Target, a HEAT repeat protein from Catenibacillus scindens (possibly one domain of it): MSKLDKVQKVVHKGKVHELVKLTQDKEEEIRMAAVSGLGEVGGDDGFNALIALLESEDEEIKIAAVKALAIVNNDHAETHLRYLMEHDSNPKIQEAIRKSLSILSKSSH

Starting binder, a nanobody: DVQLVESGGGLVQPGGSLRLSCAASESISSLSAMAWYRQGPGEQRELVAVIILEDILLYADSVKGRFTISRDNAKNMVYLLMSNLRPEDTAVYYCNRLYSKPWGQGTQVTVSS

Computed backbone of the complex, before any changes:
Amino acid sequence: MSKLDKVQKVVHKGKVHELVKLTQDKEEEIRMAAVSGLGEVGGDDGFNALIALLESEDEEIKIAAVKALAIVNNDHAETHLRYLMEHDSNPKIQEAIRKSLSILSKSSH
Amino acid sequence: DVQLVESGGGLVQPGGSLRLSCAASESISSLSAMAWYRQGPGEQRELVAVIILEDILLYADSVKGRFTISRDNAKNMVYLLMSNLRPEDTAVYYCNRLYSKPWGQGTQVTVSS
């Protein structure tokens, strides 16, 4: 749990580049917290970092980025998710995208 | 701002169980990271359990296997199911968003014979 404190501090200070480094941590739990943190920080930098993570070869990172795009405040998130849904045939990715799009459509107003 | 109100605490014997509840005043994204913390007498507040991106669960070593965090998004609720309670679990328990600083009043759990 102490390394999670580091993720919390980085999120509170909005340090996107530090969060991106933490997405490559050895511990899966820290990687997932860092991806969630990118969604919380948001802004153009947080959003662009999440978009880049959609290209990850790590299935779990890609799924986490799909989920985090549903909590970032950026009008373009749906467009990127729909594009990925059309171009990635992985059933797990498809299901994650459907859930995130559902959340985004409810929160748009 | 969303208000979070903890409840469900009480006095329980060692080995007993309790379920804590955290009610949100407004809808919170099911994907937002939510956490339970606790602060024992004379101790620093510590992170106990986290739920991240809906289904990633993290626990402090001291509570692994005994506590379960969960959420009910339809009810805007987060729960902490505590089992096999020990006197060391005596604390005020707080619910919060993982990345948020303002704290509610918490709910007292006392484990005593």
């Amino acid at each position: 749990m102490s390394k999670l404190d580091k993720v919390q501090k980085v999120v509170h200070k909005g340090k996107v580049h530090e969060l991106v480094k933490l997405t490559q941590d050895k511990e899966e739990e820290i990687r997932m917290a860092a991806v969630s943190g990118l969604g919380e920080v948001g802004g153009d930098d947080g959003f662009n970092a999440l978009i880049a993570l959609l290209e990850s070869e790590d299935e779990e990172i890609k799924i986490a980025a799909v989920k985090a795009l549903a909590i970032v405040n950026n009008d373009h998130a749906e467009t990127h998710l729909r594009y990925l849904m059309e171009h990635d045939s992985n059933p797990k990715i498809q299901e994650a995208i459907r859930k995130s799009l559902s959340i985004l459509s409810k929160s748009s107003h | 701002d969303v208000q979070l109100v903890e409840s469900g605490g009480g006095l329980v014997q060692p080995g007993g169980s309790l379920r804590l509840s955290c009610a949100a005043s407004e809808s919170i994204s099911s994907l937002s990271a939510m956490a339970w913390y606790r602060q024992g007498p004379g101790e620093q507040r510590e992170l106990v359990a986290v739920i991240i991106l809906e289904d990633i669960l993290l626990y402090a070593d001291s509570v692994k296997g005994r506590f379960t965090i969960s959420r009910d998004n339809a009810k805007n609720m987060v729960y902490l199911l505590m089992s096999n309670l020990r006197p060391e679990d005596t604390a005020v328990y707080y619910c919060n968003r993982l990345y948020s600083k303002p704290w509610g009043q918490g709910t007292q759990v006392t484990v005593s014979s």

The site is a largely helical surface of the target. The nanobody's CDR3 lies against target Gln8, Val11, His12 and Glu40, CDR2 runs from target Glu29 to Lys67, CDR1 reaches target Ile71, and the framework meets the target's N-terminal end. Residues are numbered sequentially along each chain, not by an antibody scheme. All structures and effects on binding described here come from computation, not from experiment.

Every mutation is in the binder. Each variant is made from and compared with the template, the best design so far.

## Variant 1: positions 32 and 59

Ser32→Arg + Tyr59→Phe changes a CDR1 serine that grazes target Glu40 and Ile71 and a CDR2 tyrosine that grazes target Met1. The variant scores far below the template, with no reliable binding pose. A long, charged arginine may fit poorly beside target Ile71, but the two mutations cannot be separated.

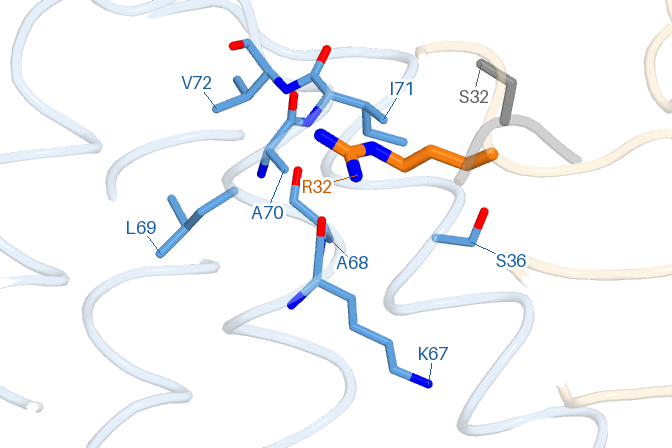
Ser32→Arg overlaid on the template pose near target Lys67, Ala68 and Ile71, with the old side chain gray, the new one orange and target residues blue. Each close-up shows one of several predicted models, with close polar atoms joined by dashes; only those that persist from model to model count as bonds in the text.

## Variant 2: position 32

Ser32→Leu alone replaces the same serine, at the edge of target Glu40 and Ile71. Predicted affinity is higher, and this becomes the template.

Leu32 packs against target Ser36, Gly39, Glu40, Ala68, Ile71 and Val72, probably filling a partly nonpolar hollow that serine leaves empty. Binder Arg97 gains a salt bridge to target Glu40, Tyr99 a hydrogen bond to target Ser36, and Leu53 a contact with target Ala68. These gains apparently outweigh the loss of Leu31's packing on target Lys67 and Ile103 and of Leu53's backbone hydrogen bond to that lysine.

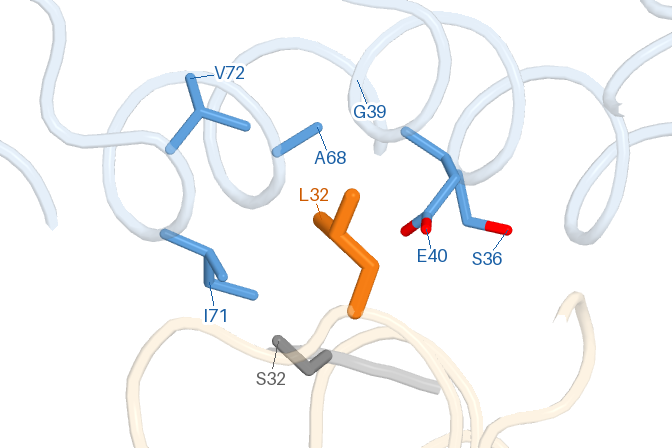
Ser32→Leu with target Ser36, Gly39, Glu40, Ala68, Ile71 and Val72.

## Variant 3: positions 29, 30, 99 and 101

Ser29→Ala + Ser30→Asp + Tyr99→Ser + Lys101→Arg alters CDR1 and CDR3. Both serines brush target Ile71, and Lys101 rests on target His12. Tyr99 packs against target Gln8, Val11, Gly37 and Glu40 and hydrogen-bonds to target Ser36 and the backbone of target Ala33.

The combination underperforms badly in silico and has no dependable pose. Losing the well-connected tyrosine is the likeliest cause, though it is not isolated here.

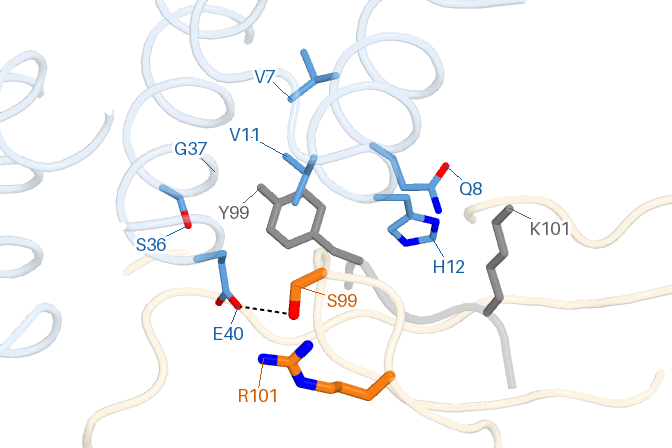
Tyr99→Ser + Lys101→Arg near target Gln8, Val11, His12 and Glu40.

## Variant 4: position 99

Tyr99→Thr changes only that tyrosine, which lies between target Val11 and Gly37. The mutation is predicted to be very harmful, and the model cannot place the binder confidently. Threonine keeps a hydroxyl, but presumably lacks both the ring's packing surface and the reach to target Ala33 and Ser36.

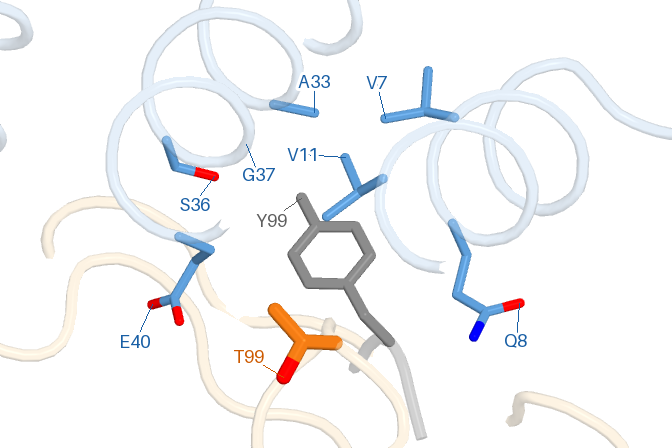
Tyr99→Thr near target Val11, Ala33, Ser36 and Gly37.

## Variant 5: positions 52, 53, 58 and 97

In Ile52→Val + Leu53→Arg + Leu58→Val + Arg97→Tyr, the first three original residues pack on target Ala33, on target Ser36, Ala64, Ala68 and Ile71, and on target Glu29, respectively. Arg97 pairs with target Glu40.

Predicted affinity is much lower, and no trustworthy pose emerges. Putting a charge on a largely nonpolar patch near target Lys67 could be costly, as could removing the salt bridge.

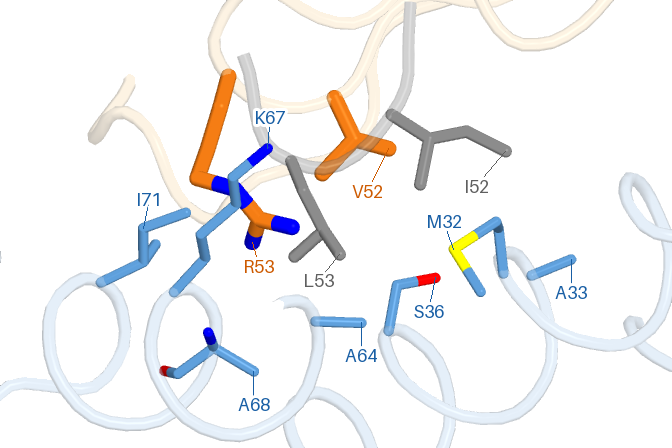
Leu53→Arg + Ile52→Val overlaid on the template pose near target Ala33, Ser36, Ala64 and Lys67.

## Variant 6: positions 54, 97, 98 and 99

Glu54→Tyr + Arg97→Lys + Leu98→Met + Tyr99→Arg replaces a glutamate skimming target Ile71 and a stretch of CDR3. That stretch holds the salt bridge to target Glu40, Leu98's packing and backbone hydrogen bond with target Gln8, and the Tyr99 contacts.

The variant scores far below the template and yields no credible pose. Arginine is large but flexible and charged, so it may be a poor substitute for an aromatic ring. The other mutations may contribute too.

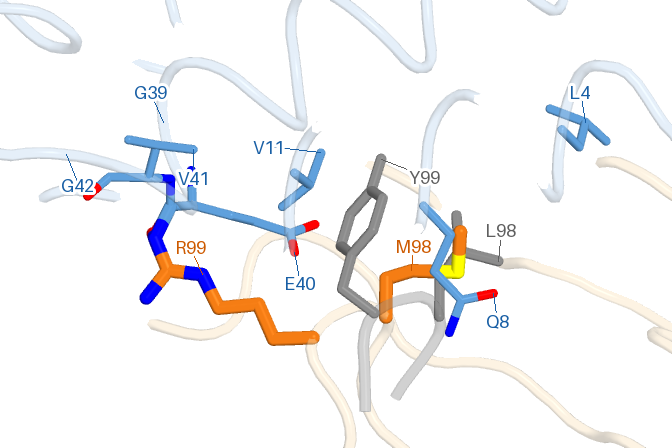
Tyr99→Arg + Leu98→Met near target Leu4, Gln8, Val11 and Glu40.

## Variant 7: positions 32, 53, 58 and 98

Leu32→Gln + Leu53→Gly + Leu58→Ile + Leu98→Ile exchanges four leucines. The first two flank target Ala68 and Ile71, Leu58 touches target Glu29, and Leu98 touches target Gln8.

Together the mutations are predicted to be very harmful, leaving the pose uncertain. A polar amide at 32 and no side chain at 53 would plausibly strip the nonpolar cover from one patch of the target.

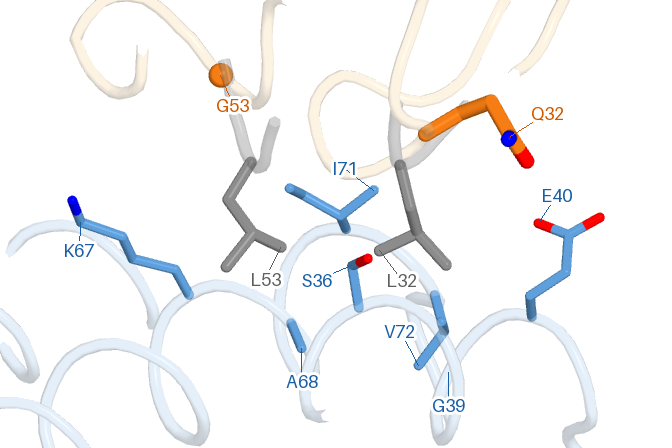
Leu32→Gln + Leu53→Gly overlaid on the template pose near target Ser36, Ala68, Ile71 and Val72.

## Variant 8: positions 52, 53, 99 and 101

Ile52→Val + Leu53→Phe + Tyr99→Ser + Lys101→Ser affects CDR2 contacts with target Ala33, Ser36 and the Ala64 helix, and CDR3 contacts from target Gln8 and His12 across to Glu40. It underperforms the template in silico.

The binder shifts. Val52 still meets target Ala33 and Phe53 packs on target Ser36, Ala64 and Lys67, but Ser99 only grazes the target and Ser101 has no stable contact. Leu32 loses target Gly39, Glu40 and Val72. New packing by binder Val50 and Leu58 on target Leu4, and Ile56 on target Glu29, may partly compensate.

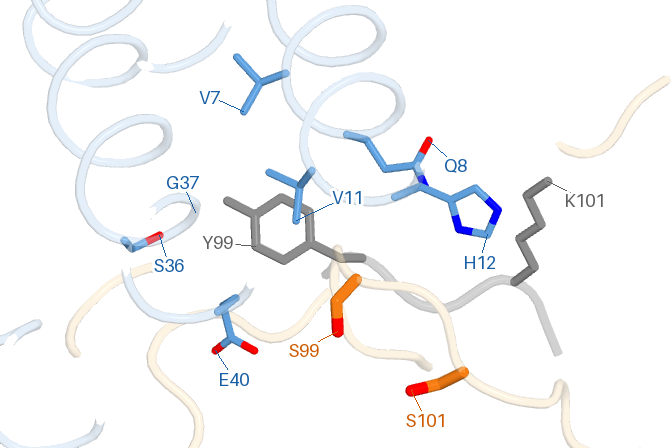
Tyr99→Ser + Lys101→Ser near target Gln8, Val11, His12 and Glu40.

## Variant 9: positions 29, 52, 55 and 58

Ser29→Thr + Ile52→Leu + Asp55→Glu + Leu58→Arg involves a light contact with target Ile71, packing on target Ala33, a salt bridge to target Lys67 and packing on target Glu29, in that order.

Predicted affinity is far lower, with no well-defined pose. The contacts do not reveal why. Three mutations are conservative, and even an arginine placed to pair with target Glu29 brings no evident benefit in this combination.

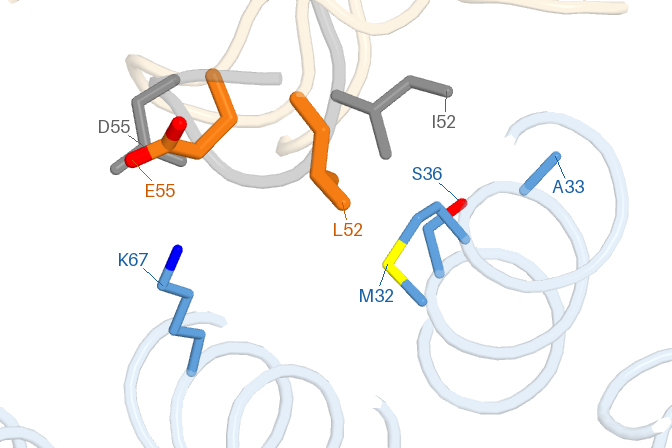
Ile52→Leu + Asp55→Glu overlaid on the template pose near target Met32, Ala33, Ser36 and Lys67.

## Variant 10: position 58

Leu58→Ile moves the branch point of a side chain that packs on target Glu29. The variant scores below the template. Ile58 keeps that contact and adds target Leu4, while Leu32 loses its packing on target Glu40. A subtle change in seating may be responsible, but the contacts give no clear explanation.

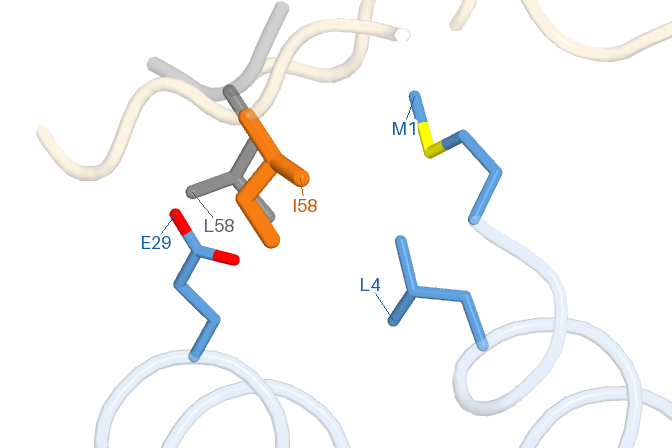
Leu58→Ile with target Met1, Leu4 and Glu29.

## Variant 11: positions 30, 56, 97 and 99

Ser30→Asp + Ile56→Thr + Arg97→Asn + Tyr99→Ile changes residues that respectively brush target Ile71, pack on target Met32, pair with target Glu40 and bridge target Val11 and Ser36.

The set is predicted to be very harmful, and no convincing pose is found. Asparagine cannot form a salt bridge and isoleucine cannot make tyrosine's side-chain hydrogen bonds, so CDR3 probably loses much of its hold.

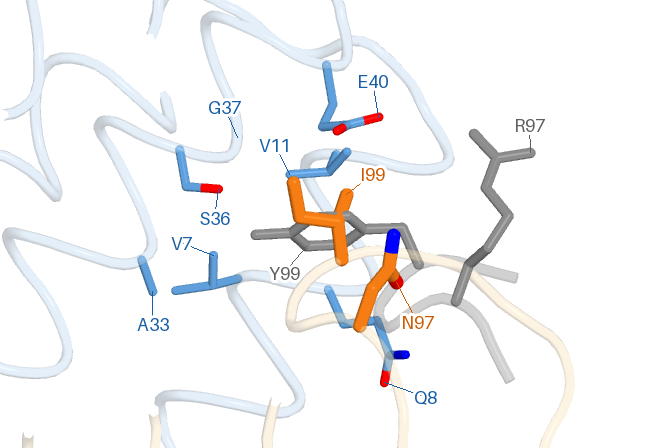
Tyr99→Ile + Arg97→Asn near target Val11, Ala33, Ser36 and Glu40.

## Variant 12: positions 30, 58, 99 and 101

Ser30→Asp + Leu58→Ile + Tyr99→Ser + Lys101→Gly alters contacts with target Ile71, Glu29, the Tyr99 site and His12. It underperforms heavily in silico, without a reliable pose. Shortening both CDR3 side chains likely leaves too little against the target's first helix.

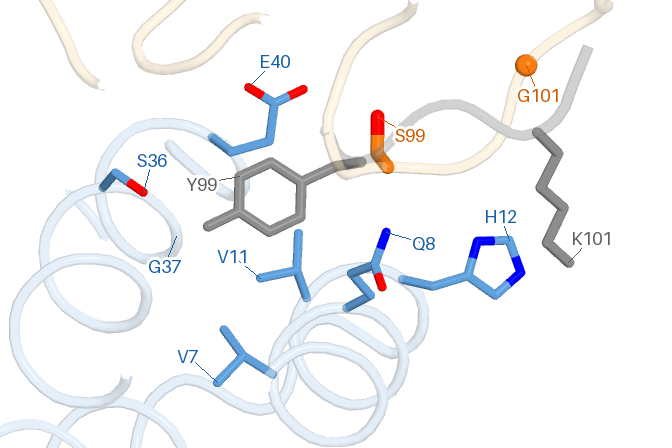
Tyr99→Ser + Lys101→Gly overlaid on the template pose near target Gln8, Val11, His12 and Glu40.

## Variant 13: positions 58 and 99

Leu58→Ile + Tyr99→Ser changes the leucine on target Glu29 and the tyrosine between target Val11 and Gly37. Predicted affinity is much lower, and the pose is unresolved. Leu58→Ile alone costs less, which implicates the loss of tyrosine. The contacts do not establish why variant 8 tolerates Ser99 better.

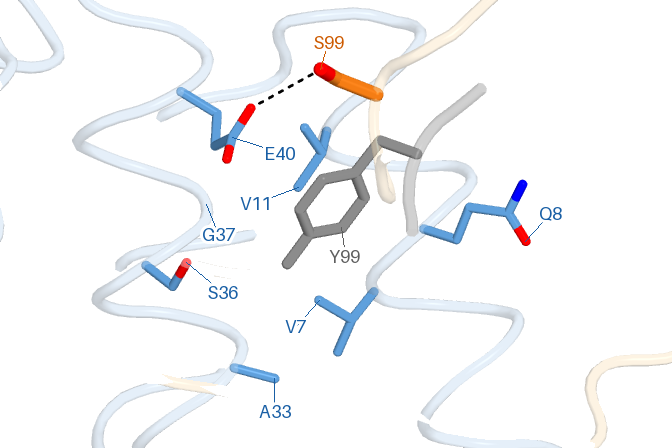
Tyr99→Ser near target Val11, Ala33, Ser36 and Gly37.

## Variant 14: positions 56 and 58

Ile56→Tyr + Leu58→Ile changes the CDR2 residues that pack on target Met32 and Glu29. The variant scores far above the template and replaces it.

Tyr56 spreads over target Glu28, Glu29 and Met32. Ile58 packs on target Met1 and Glu29, and Ile52 gains target Met32. Since this variant differs from variant 10 only at position 56, the tyrosine accounts for the gain, at least alongside Ile58. Its ring probably suits the methionine and the nonpolar stems of the glutamates.

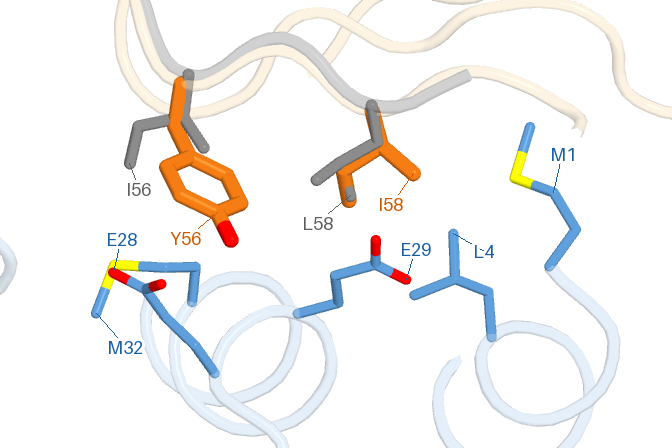
Ile56→Tyr + Leu58→Ile with target Met1, Leu4, Glu28, Glu29 and Met32.

## Variant 15: positions 33 and 99

Ala33→Pro + Tyr99→Ser replaces a CDR1 alanine that skims target Ser36, along with the tyrosine, which in this template also packs on target Val7. Predicted affinity is far lower.

The pose moves. Pro33 packs on target Glu40, and Ser99 hydrogen-bonds to that glutamate and, through a backbone bond, to target His12. Binder Leu31 and Ile52 gain packing, but Leu32 loses target Gly39, Glu40 and Ala68. The new contacts seem unable to replace the ring, though proline may also distort CDR1.

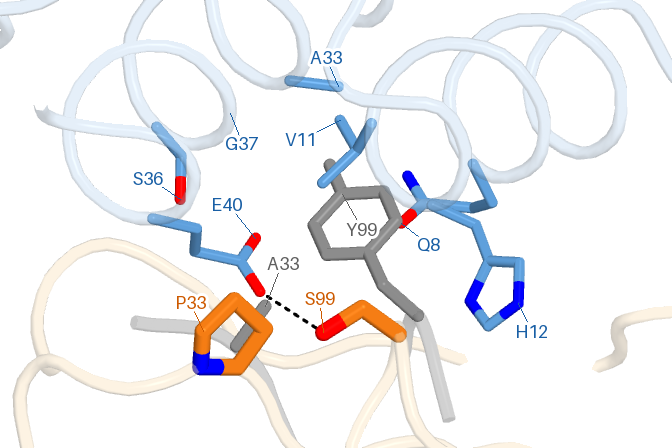
Tyr99→Ser + Ala33→Pro near target Val11, His12, Ser36 and Glu40.

## Variant 16: positions 29, 30, 52 and 100

Ser29→Asp + Ser30→Asn + Ile52→Val + Ser100→Gly changes two serines at the fringe of target Ile71, an isoleucine on target Met32 and Ala33, and a serine with no lasting target contact. It outperforms the template in silico and is carried forward.

Asn30 hydrogen-bonds to the backbone of target Ile71, and Leu53 gains target Val35. Asp29 and Val52 make only light contact, and Gly100 makes no stable one. The asparagine's longer reach is a plausible source of the gain, but no variant tests it alone.

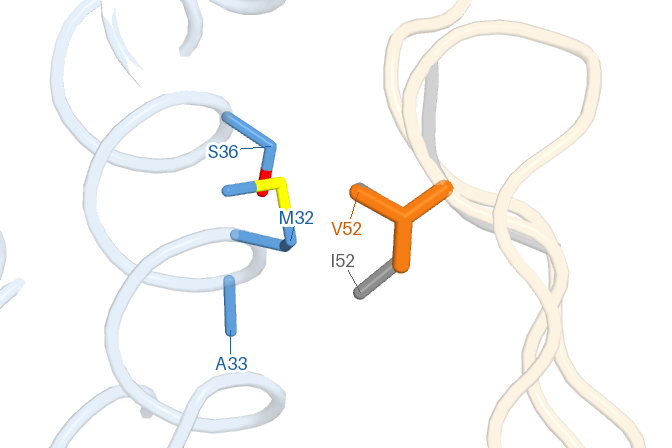
Ile52→Val with target Met32, Ala33 and Ser36.

## Variant 17: positions 30, 53, 56 and 58

Asn30→Ser + Leu53→Phe + Tyr56→Ile + Ile58→Leu combines three reversions with a larger residue at 53. Asn30 bonds to the backbone of target Ile71, and Leu53 packs on target Val35, Ser36, Ala64, Lys67 and Ala68. Tyr56 covers target Glu28, Glu29 and Met32, now with a hydrogen bond to Glu28, and Ile58 meets target Met1, Leu4 and Glu29.

The variant scores below the template. The hydrogen bonds from positions 30 and 56 disappear, and Leu58 loses target Met1. Phe53 gains target Met32 but gives up Val35 and Ala68. As in variant 8, the other Phe53 design, Leu32 comes away from target Gly39, Glu40 and Val72. The ring may therefore disturb its neighbor's fit, although the reversions could explain the decline.

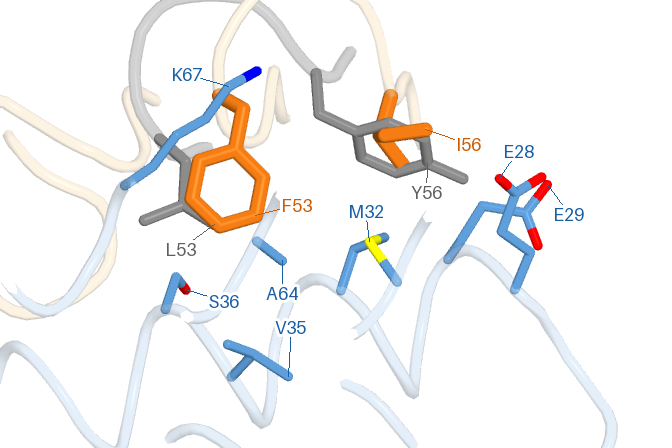
Leu53→Phe + Tyr56→Ile near target Glu28, Glu29, Met32, Ser36 and Lys67.

## What the predictions favor

Variant 16 is the best design, with a confidently modelled interface and a predicted affinity far above that of the start. It carries Ser29→Asp + Ser30→Asn + Ser32→Leu + Ile52→Val + Ile56→Tyr + Leu58→Ile + Ser100→Gly.

Its sequence: DVQLVESGGGLVQPGGSLRLSCAASESIDNLLAMAWYRQGPGEQRELVAVIVLEDYLIYADSVKGRFTISRDNAKNMVYLLMSNLRPEDTAVYYCNRLYGKPWGQGTQVTVSS

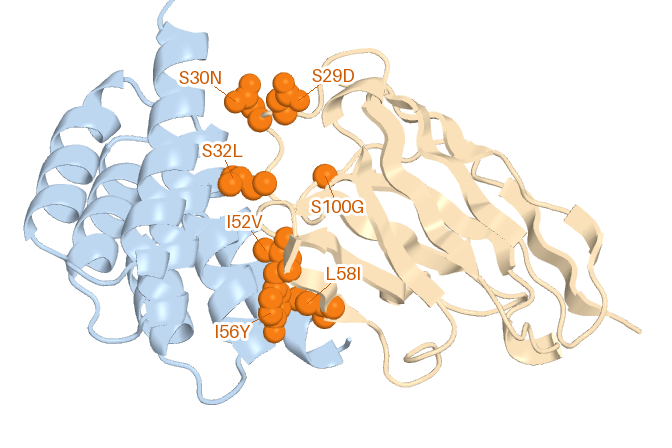
The final complex, with the target pale blue, the binder pale orange and side chains that differ from the start as orange spheres.

The predictions favor three anchors on the binder. Position 99 needs tyrosine, whose ring packs between target Val11 and Gly37 while it hydrogen-bonds to target Ala33 and Ser36. Position 32 suits an aliphatic leucine against target Ala68, Ile71 and Val72. Position 56 suits a second tyrosine across target Glu28, Glu29 and Met32.

Support for the surrounding positions is less direct. The best model has Leu53 on the patch around target Ala64, Asn30 bonded to the backbone of target Ile71, and salt bridges from Asp55 to target Lys67 and from Arg97 to target Glu40. Binder Tyr37 and Leu98 hold target Gln8, while Leu47 and Ile58 cover target Met1 and Leu4, though Ile58 is predicted to be harmful on its own.

Above all, the predictions argue against replacing Tyr99, since every variant that does so scores below its template. On evidence from combined mutations only, they also disfavor polar or charged residues at 32, glycine, arginine or phenylalanine at 53, and changes to either salt bridge.